# Tuning a nanobody against a Lactobacillales relaxase domain

The target was a relaxase/mobilization nuclease domain-containing protein from Lactobacillales, possibly just one domain of it.

Target sequence: PTWKDQIRQAVDHTMQNPLIRDFQAFQADLKQQAVKVWERGKHLTYQLLGTNYKSRGTKLGLDYEKETIFNELASRQTQARINQQPVRTINATIDPAQSNPGRTPKLPGHSDSTASHS

Starting nanobody, numbered sequentially along the chain: QVQLQESGGGLVQAGGSLRLSCAASGSFLSFYRTGWYRQAPGKEREQVAGILTSGTTAYADSVKGRFTISRDNDTVYLQMNSLKPEDTAVYYCAARERPAGGSYGSYDYWGQGTQVTVSS

Predicted structure:
């Protein structure tokens, strides 16, 4: 694969992990794949670490542009906050009056695979 | 094996509209992303629009505000408004499968293309 394809594959791998929800996490995961990414104005620039090979996201394709990446990460962060809101219909947090030794409702904020609709 | 079929191309006057459809064998929800590409004679293929499973969309600058990508379970659409002669091209639907376990190169599936011709 070309050096641009290596960058594309690393970004695709990172973005397939739904727990990558902000730019700092995006950067960190890419760095573990030997890809550095940073903002330059309206663009992202990607570089294979250990080389001078770097490219703007626009040269890699729409899926690698700043707007696409940031919109997707923002969407993931919004969905994570929705999933972490106290679940009123479960109302597990009203149990202080009911003493809860054997009841194990899911903790708010740890249900990252819930069936919440967005 | 995924099979993609485009439809909706044709001849239209400048300023007009067309709606392209791309049907897949199986659900588009299994794809990490799908999108529309175009290729004019003598030019390289370029992506004009994309949509992720989350619903996040992306557009080339040349089509922003005029083209809208959308999908349902079985079909991805491209609504093309305010068409210009420079939009004349063969339009391709494409999809990339979500790999299990993070192991893998992505797959690209392509339709056979549908011609869009915008007369001045």
């Amino acid at each position: 694969p070309t050096w641009k394809d290596q960058i594309r594959q690393a970004v695709d791998h990172t973005m397939q992990n739904p727990l990558i929800r902000d730019f700092q996490a995006f950067q960190a995961d890419l760095k573990q794949q030997a890809v550095k990414v940073w903002e330059r104005g309206k663009h992202l620039t990607y570089q294979l670490l250990g080389t001078n090979y770097k490219s703007r996201g626009t040269k890699l394709g729409l899926d690698y542009e700043k707007e696409t990446i940031f919109n997707e990460l923002a969407s993931r962060q919004t969905q994570a906050r929705i999933n972490q809101q106290p679940v009123r219909t479960i109302n597990a947090t009203i149990d202080p009056a009911q003493s809860n030794p054997g009841r194990t409702p899911k903790l708010p904020g740890h249900s990252d695979s819930t069936a919440s609709h967005s | 094996q995924v099979q993609l079929q485009e439809s909706g191309g044709g001849l239209v006057q400048a300023g007009g509209s067309l709606r392209l459809s791309c049907a897949a064998s199986g659900s588009f929800l299994s794809f990490y992303r799908t999108g529309w590409y175009r290729q004019a004679p003598g030019k390289e293929r370029e992506q004009v629009a994309g949509i992720l499973t989350s619903g996040t969309t992306a557009y080339a600058d040349s089509v922003k505000g005029r083209f809208t990508i959308s999908r349902d379970n079985d079909t991805v659409y491209l609504q093309m408004n305010s068409l210009k002669p420079e939009d004349t091209a063969v339009y391709y639907c494409a999809a990339r499968e979500r790999p299990a376990g993070g192991s893998y190169g992505s797959y690209d599936y392509w339709g056979q293309g549908t011609q869009v011709t915008v007369s001045s």

Every structure and effect described here comes from computational prediction of the binding interface, and none was measured.

## CDR2 position 58

The first candidate carried Ala58→Asn in the binder's CDR2, where the alanine's methyl group had rested against Thr68 on a target helix. Due to this substitution, the predicted interaction was greatly reinforced.

Asn58 lay against the target's Leu62 and hydrogen-bonded to that residue's backbone, as well as to Asp63 and Thr68. Farther off, the binder's Tyr104 gained contact with target Gln9. A short amide can both donate and accept hydrogen bonds, which probably let it satisfy polar groups that a methyl could not. This candidate became the working design.

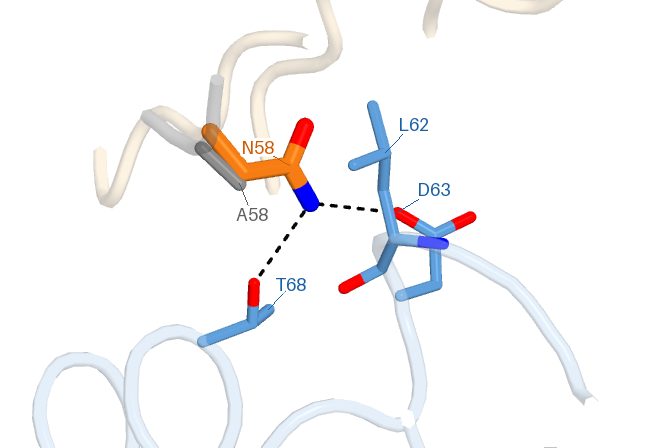
Ala58→Asn beside target Leu62, Asp63 and Thr68, with the old side chain in gray, the new one in orange and the target's residues in blue. Only one of the repeated predictions is pictured each time, with dashes for its possible hydrogen bonds; a bond that most other predictions lack is treated as absent in the text.

## CDR3 position 104

Tyr104→Met replaced a CDR3 ring that leaned on the target's Asp5 and Gln9. What it produced in the model was essentially unaltered binding. The methionine found no lasting contact with the target, which suggests that the tyrosine's contacts had been worth little. The working design kept Tyr104.

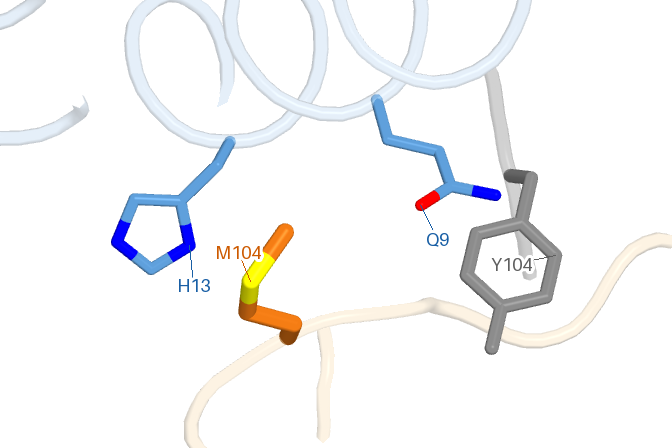
Tyr104→Met near target Gln9 and His13, with the old binder laid onto the new pose.

Tyr104→Phe removed only the hydroxyl from that same ring beside Asp5 and Gln9. For this variant, we'd expect binding on par with the working design's. Phenylalanine also failed to stay in touch with the target. Since the contact could go at no evident cost with or without a ring, this position looked peripheral, and the tyrosine stayed.

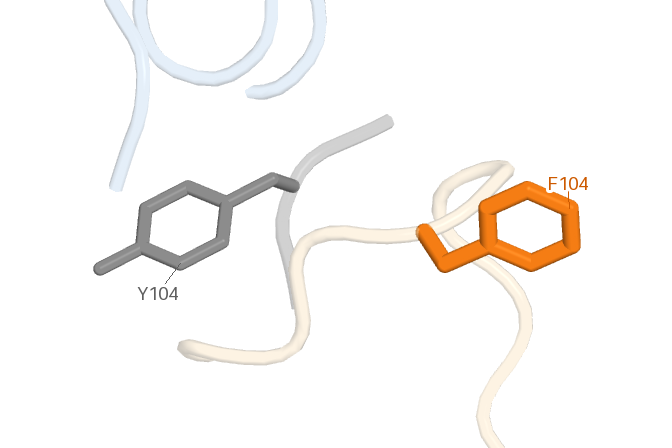
Tyr104→Phe, with the old binder laid onto the new pose and no target residue close enough to draw.

## Along CDR2, with visits to CDR3 position 105

Thr56→His changed a CDR2 residue that sat against the target's Asn71 and Glu72 and hydrogen-bonded to both the side chain and the backbone of Glu72. Once it was introduced, the nanobody became a much weaker binder in the prediction.

His56 retained only the contact with Asn71. The binder moved on the target, and its Asn58 lost the hydrogen bond to the backbone of target Leu62. Threonine holds a hydroxyl close to the main chain, and a bulky ring probably could not reproduce that short reach to Glu72. Thr56 was kept.

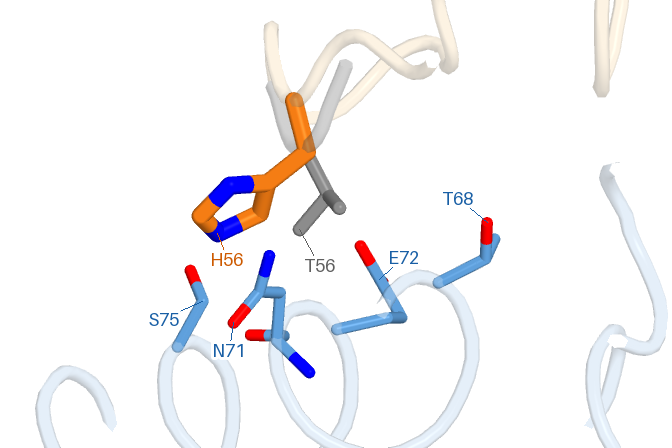
Thr56→His among target Thr68, Asn71, Glu72 and Ser75.

Tyr59→Gln altered a CDR2 residue that only grazed the target's Leu62. With this substitution, the modelled interaction was undisturbed. Glutamine brushed Leu62 just as lightly, so the aromatic ring had apparently contributed little there. The working design was unchanged.

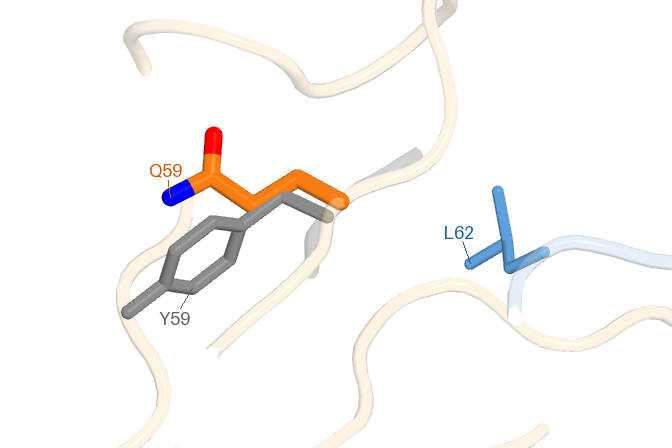
Tyr59→Gln next to target Leu62.

Gly105→Ile put a branched, hydrophobic side chain into CDR3, at a spot that had been in faint contact with target Asp12. The result was predicted binding of about the same strength. Ile105 made no consistent contact, although the binder settled differently and its Tyr32 came to lie against Asp12. The added bulk seemed to be tolerated without being used, and it was not carried forward.

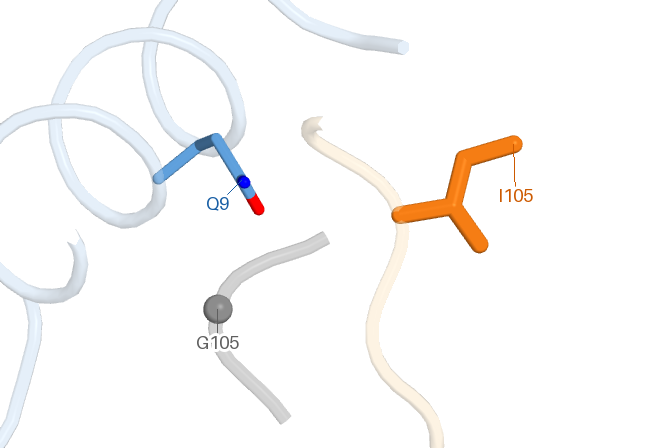
Gly105→Ile near target Gln9, with the old binder laid onto the new pose.

Gly55→His added a ring at a CDR2 position that had no regular contact with the target. We'd expect this variant to bind about as well as the working design. The binding position changed, but histidine engaged the target no more than glycine had, presumably because it had no partner to hold. Gly55 remained.

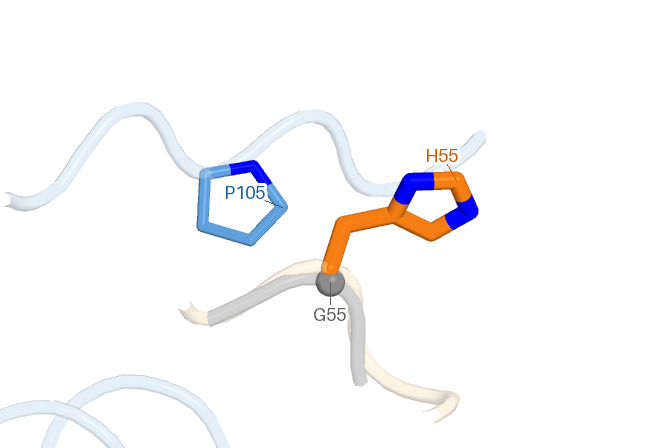
Gly55→His near the target's Pro105, with the old binder laid onto the new pose.

Thr56→Gln offered a longer polar side chain in place of the threonine that touched target Asn71 and hydrogen-bonded to Glu72. Once it was introduced, the nanobody was predicted to be a weaker binder.

Gln56 lay against the target's Glu72 and Ser75 but formed no hydrogen bonds with them. As with histidine, the binder moved and its Asn58 let go of the Leu62 backbone. Polarity alone was evidently not enough: both larger residues seemed to miss the close geometry of the threonine hydroxyl and to disturb a neighboring anchor. Thr56 stayed.

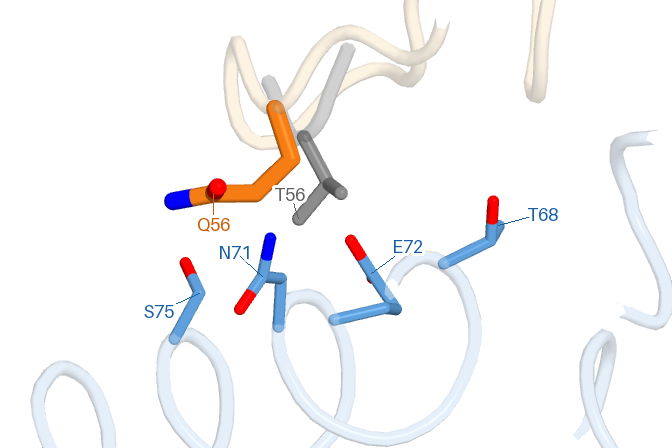
Thr56→Gln among target Thr68, Asn71, Glu72 and Ser75.

Gly105→Ser gave a small hydroxyl side chain to the CDR3 position that just skimmed target Asp12. Due to this substitution, the computed interaction was reinforced.

The contacts did not explain the gain. Ser105 had no stable partner on the target, and as the binder repositioned, its Tyr104 lost contact with target Gln9. Serine may have favored a useful loop shape, though simply replacing the flexible glycine could not be the whole story, since isoleucine had brought no benefit. Ser105 joined Asn58 in the working design.

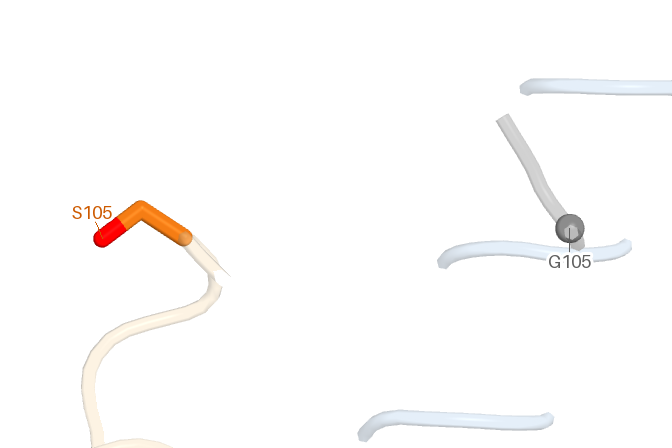
Gly105→Ser, with the old binder laid onto the new pose and no target residue close enough to draw.

## The patch around target Leu62

Asn58→Ala restored the original residue, now alongside Ser105, removing the amide that bonded to the target's Leu62 backbone, Asp63 and Thr68. What it produced was far weaker predicted binding.

Alanine merely rested on Thr68, and the complex rearranged. The binder's Ser106 and Tyr107 picked up hydrogen bonds to target Asp12 and Asp63, respectively, while its Arg33 lost one to target Tyr64. The new bonds apparently could not make up for the asparagine's network, so Asn58 was retained.

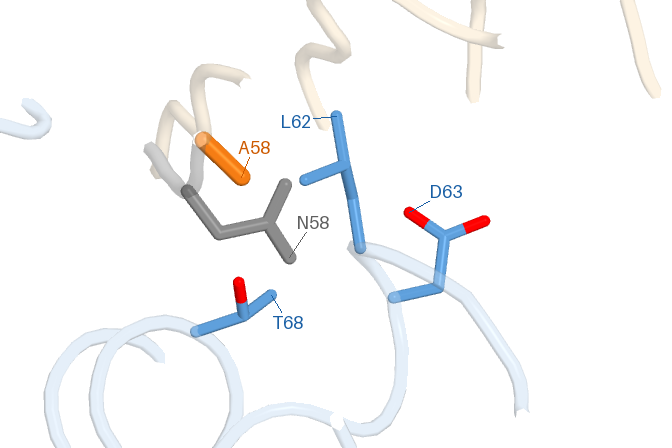
Asn58→Ala beside target Leu62, Asp63 and Thr68.

Tyr59→Val placed a small hydrophobic residue where the tyrosine lightly touched target Leu62. For this variant, expected binding was comparable to the working design's. The binder shifted, but valine's contact with Leu62 was just as marginal. With aromatic, polar and aliphatic residues all faring alike, position 59 appeared to have little say in the interface. Tyr59 was left in place.

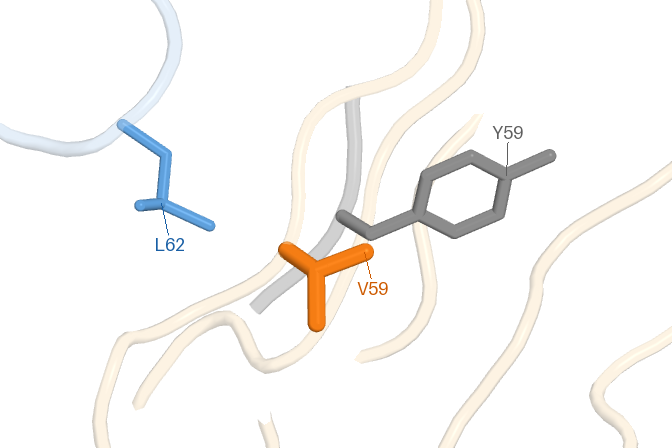
Tyr59→Val next to target Leu62.

Asn58→His exchanged the amide bonded to the target's Leu62 backbone, Asp63 and Thr68 for a polar ring. Once it was introduced, the nanobody became a much weaker binder in the model.

From an altered binding position, His58 pressed against Leu62 and Thr68 and still hydrogen-bonded to Asp63, but the bonds to the Leu62 backbone and to Thr68 were gone. The larger, rigid ring probably could not line up with all the partners that asparagine reached. The working design kept Asn58.

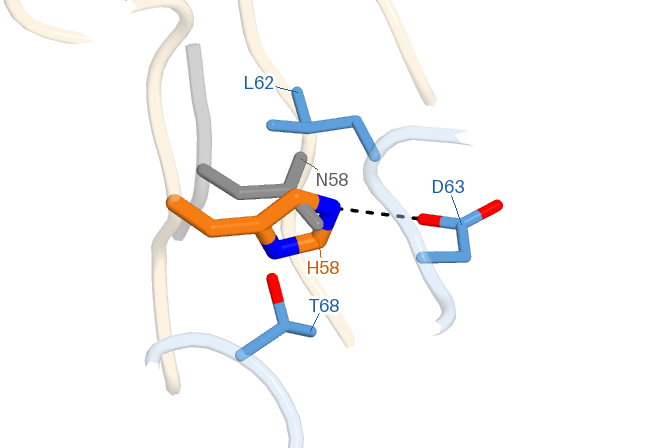
Asn58→His beside target Leu62, Asp63 and Thr68.

Asn58→Met swapped the same hydrogen-bonding amide for a flexible, nonpolar chain. Due to this substitution, the predicted interaction was undermined, though less severely than with alanine or histidine.

The binder moved again, and Met58 nestled against the target's Leu62 and Thr68 without hydrogen bonds. It may have filled the space better than alanine and adapted to it more easily than histidine. None of these replacements reproduced the full polar network, which likely explains why all fell short. Asn58 stayed.

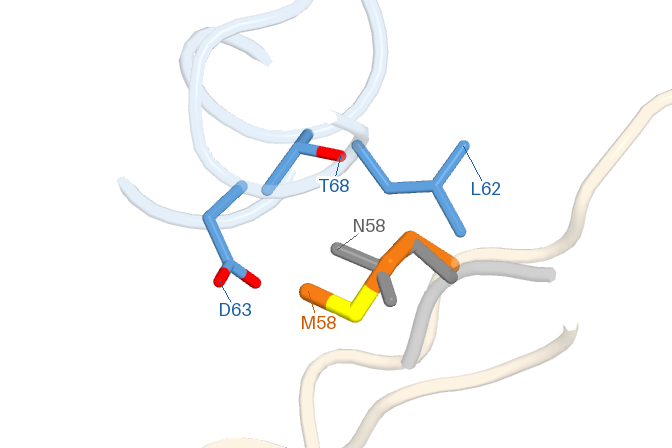
Asn58→Met beside target Leu62, Asp63 and Thr68.

## The side facing target Glu72, and CDR1

Ser54→Asn enlarged a CDR2 residue that hydrogen-bonded to the target's Glu72 and Ser75. The outcome was much weaker computed binding.

Asn54 held on to Glu72 but not Ser75, and the binder was displaced. Its Asn58 gained packing against target Thr68, but in CDR1, Tyr32 came away from target Met15 and Gln16, and Arg33 no longer lay against target Asp63. The site probably suited a compact hydroxyl, with the larger amide nudging the whole binding face out of register. Ser54 was retained.

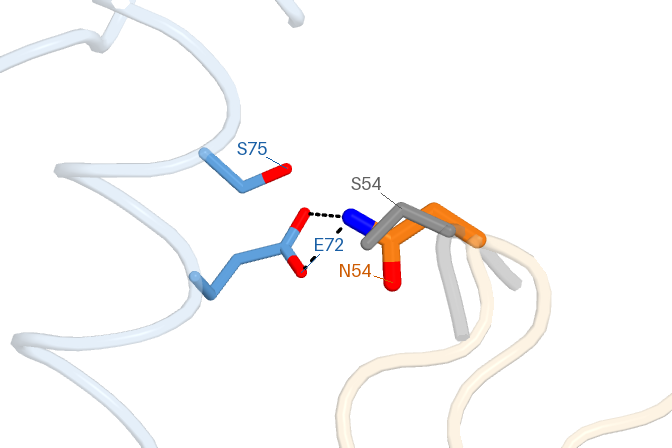
Ser54→Asn near target Glu72 and Ser75, with the old binder laid onto the new pose.

Phe28→Ala removed a large CDR1 ring that had no persistent contact with the target. For this variant, we'd expect stronger binding than the working design's.

Ala28 had no lasting contact either, so the effect was presumably indirect. The binder reseated, bringing its Asn58 against target Thr68 and its Tyr104 back to target Gln9, while Tyr32 left target Met15 and Gln16. Similar changes at Asn58 and Tyr32 had accompanied the setback with Ser54→Asn, so they did not explain the improvement by themselves. Ala28 was carried into the working design.

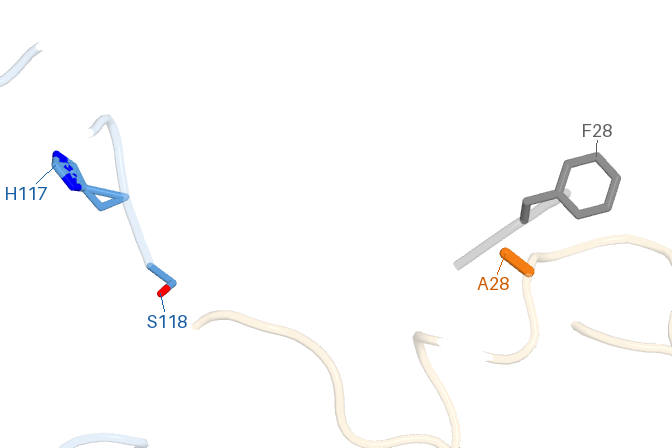
Phe28→Ala near target His117 and Ser118.

Leu52→Asn made a polar residue of the CDR2 leucine that lay against target Glu72. Once it was introduced, the nanobody was predicted to be a far weaker binder, and its placement on the target was too uncertain for new contacts to be trusted. Leucine may have covered the nonpolar stretch of the glutamate side chain or supported the CDR2 loop, but that remains a guess. Leu52 was kept.

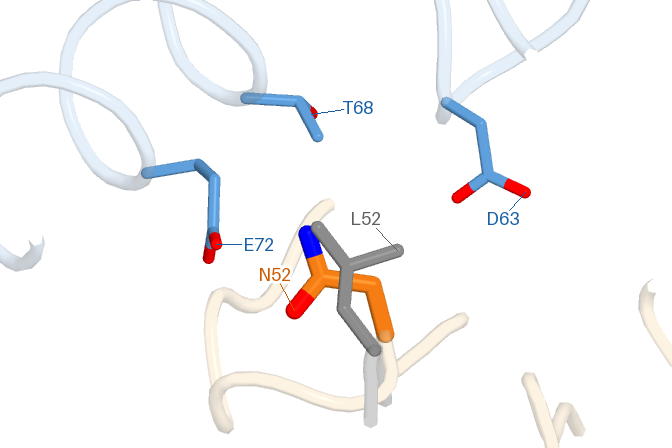
Leu52→Asn with target Asp63, Thr68 and Glu72.

## The assembled interface

The best design overall combined Phe28→Ala, Ala58→Asn and Gly105→Ser. It was predicted to bind far better than the starting nanobody, with a confidently modelled interface.

Final sequence: QVQLQESGGGLVQAGGSLRLSCAASGSALSFYRTGWYRQAPGKEREQVAGILTSGTTNYADSVKGRFTISRDNDTVYLQMNSLKPEDTAVYYCAARERPAGGSYSSYDYWGQGTQVTVSS

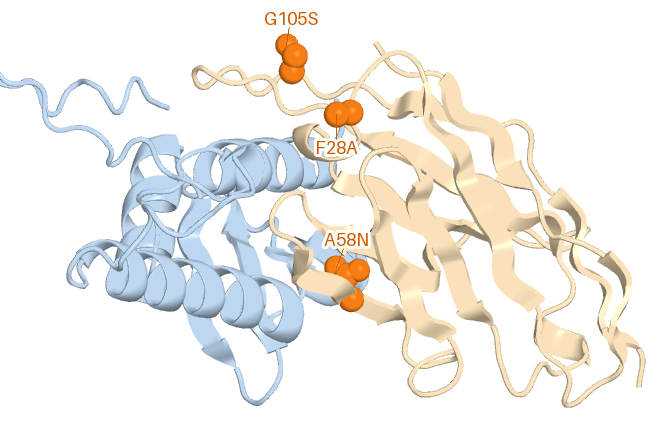
The whole final complex, with the target in pale blue, the binder in pale orange and the side chains that differ from the start as orange spheres.

## What this target wants

The predictions favor a binder whose CDR2 meets the target's helical surface with short, precisely placed polar side chains. Asn58 suits the target's Leu62 backbone, Asp63 and Thr68. The small hydroxyls of Ser54 and Thr56 suit target Glu72, with hydrophobic Leu52 packed alongside.

Around this core, the binder's Arg33 formed salt bridges with target Asp12 and Asp63, and its Lys64 paired with target Glu67. Binder Gln47 rested on target Leu62, and Arg98 on target Gln16. These positions were never varied, so their importance is inferred from the structures, though positive charges make sense opposite those acidic residues.

Binder positions 55, 59 and 104 tolerated the substitutions tried. Ala28 and Ser105 were favored without holding the target directly, perhaps through loop shape. The predictions argue against larger side chains at 54 and 56, against trading Asn58 for a methyl, a ring or a nonpolar chain, and, with less structural certainty, against a polar amide in place of Leu52.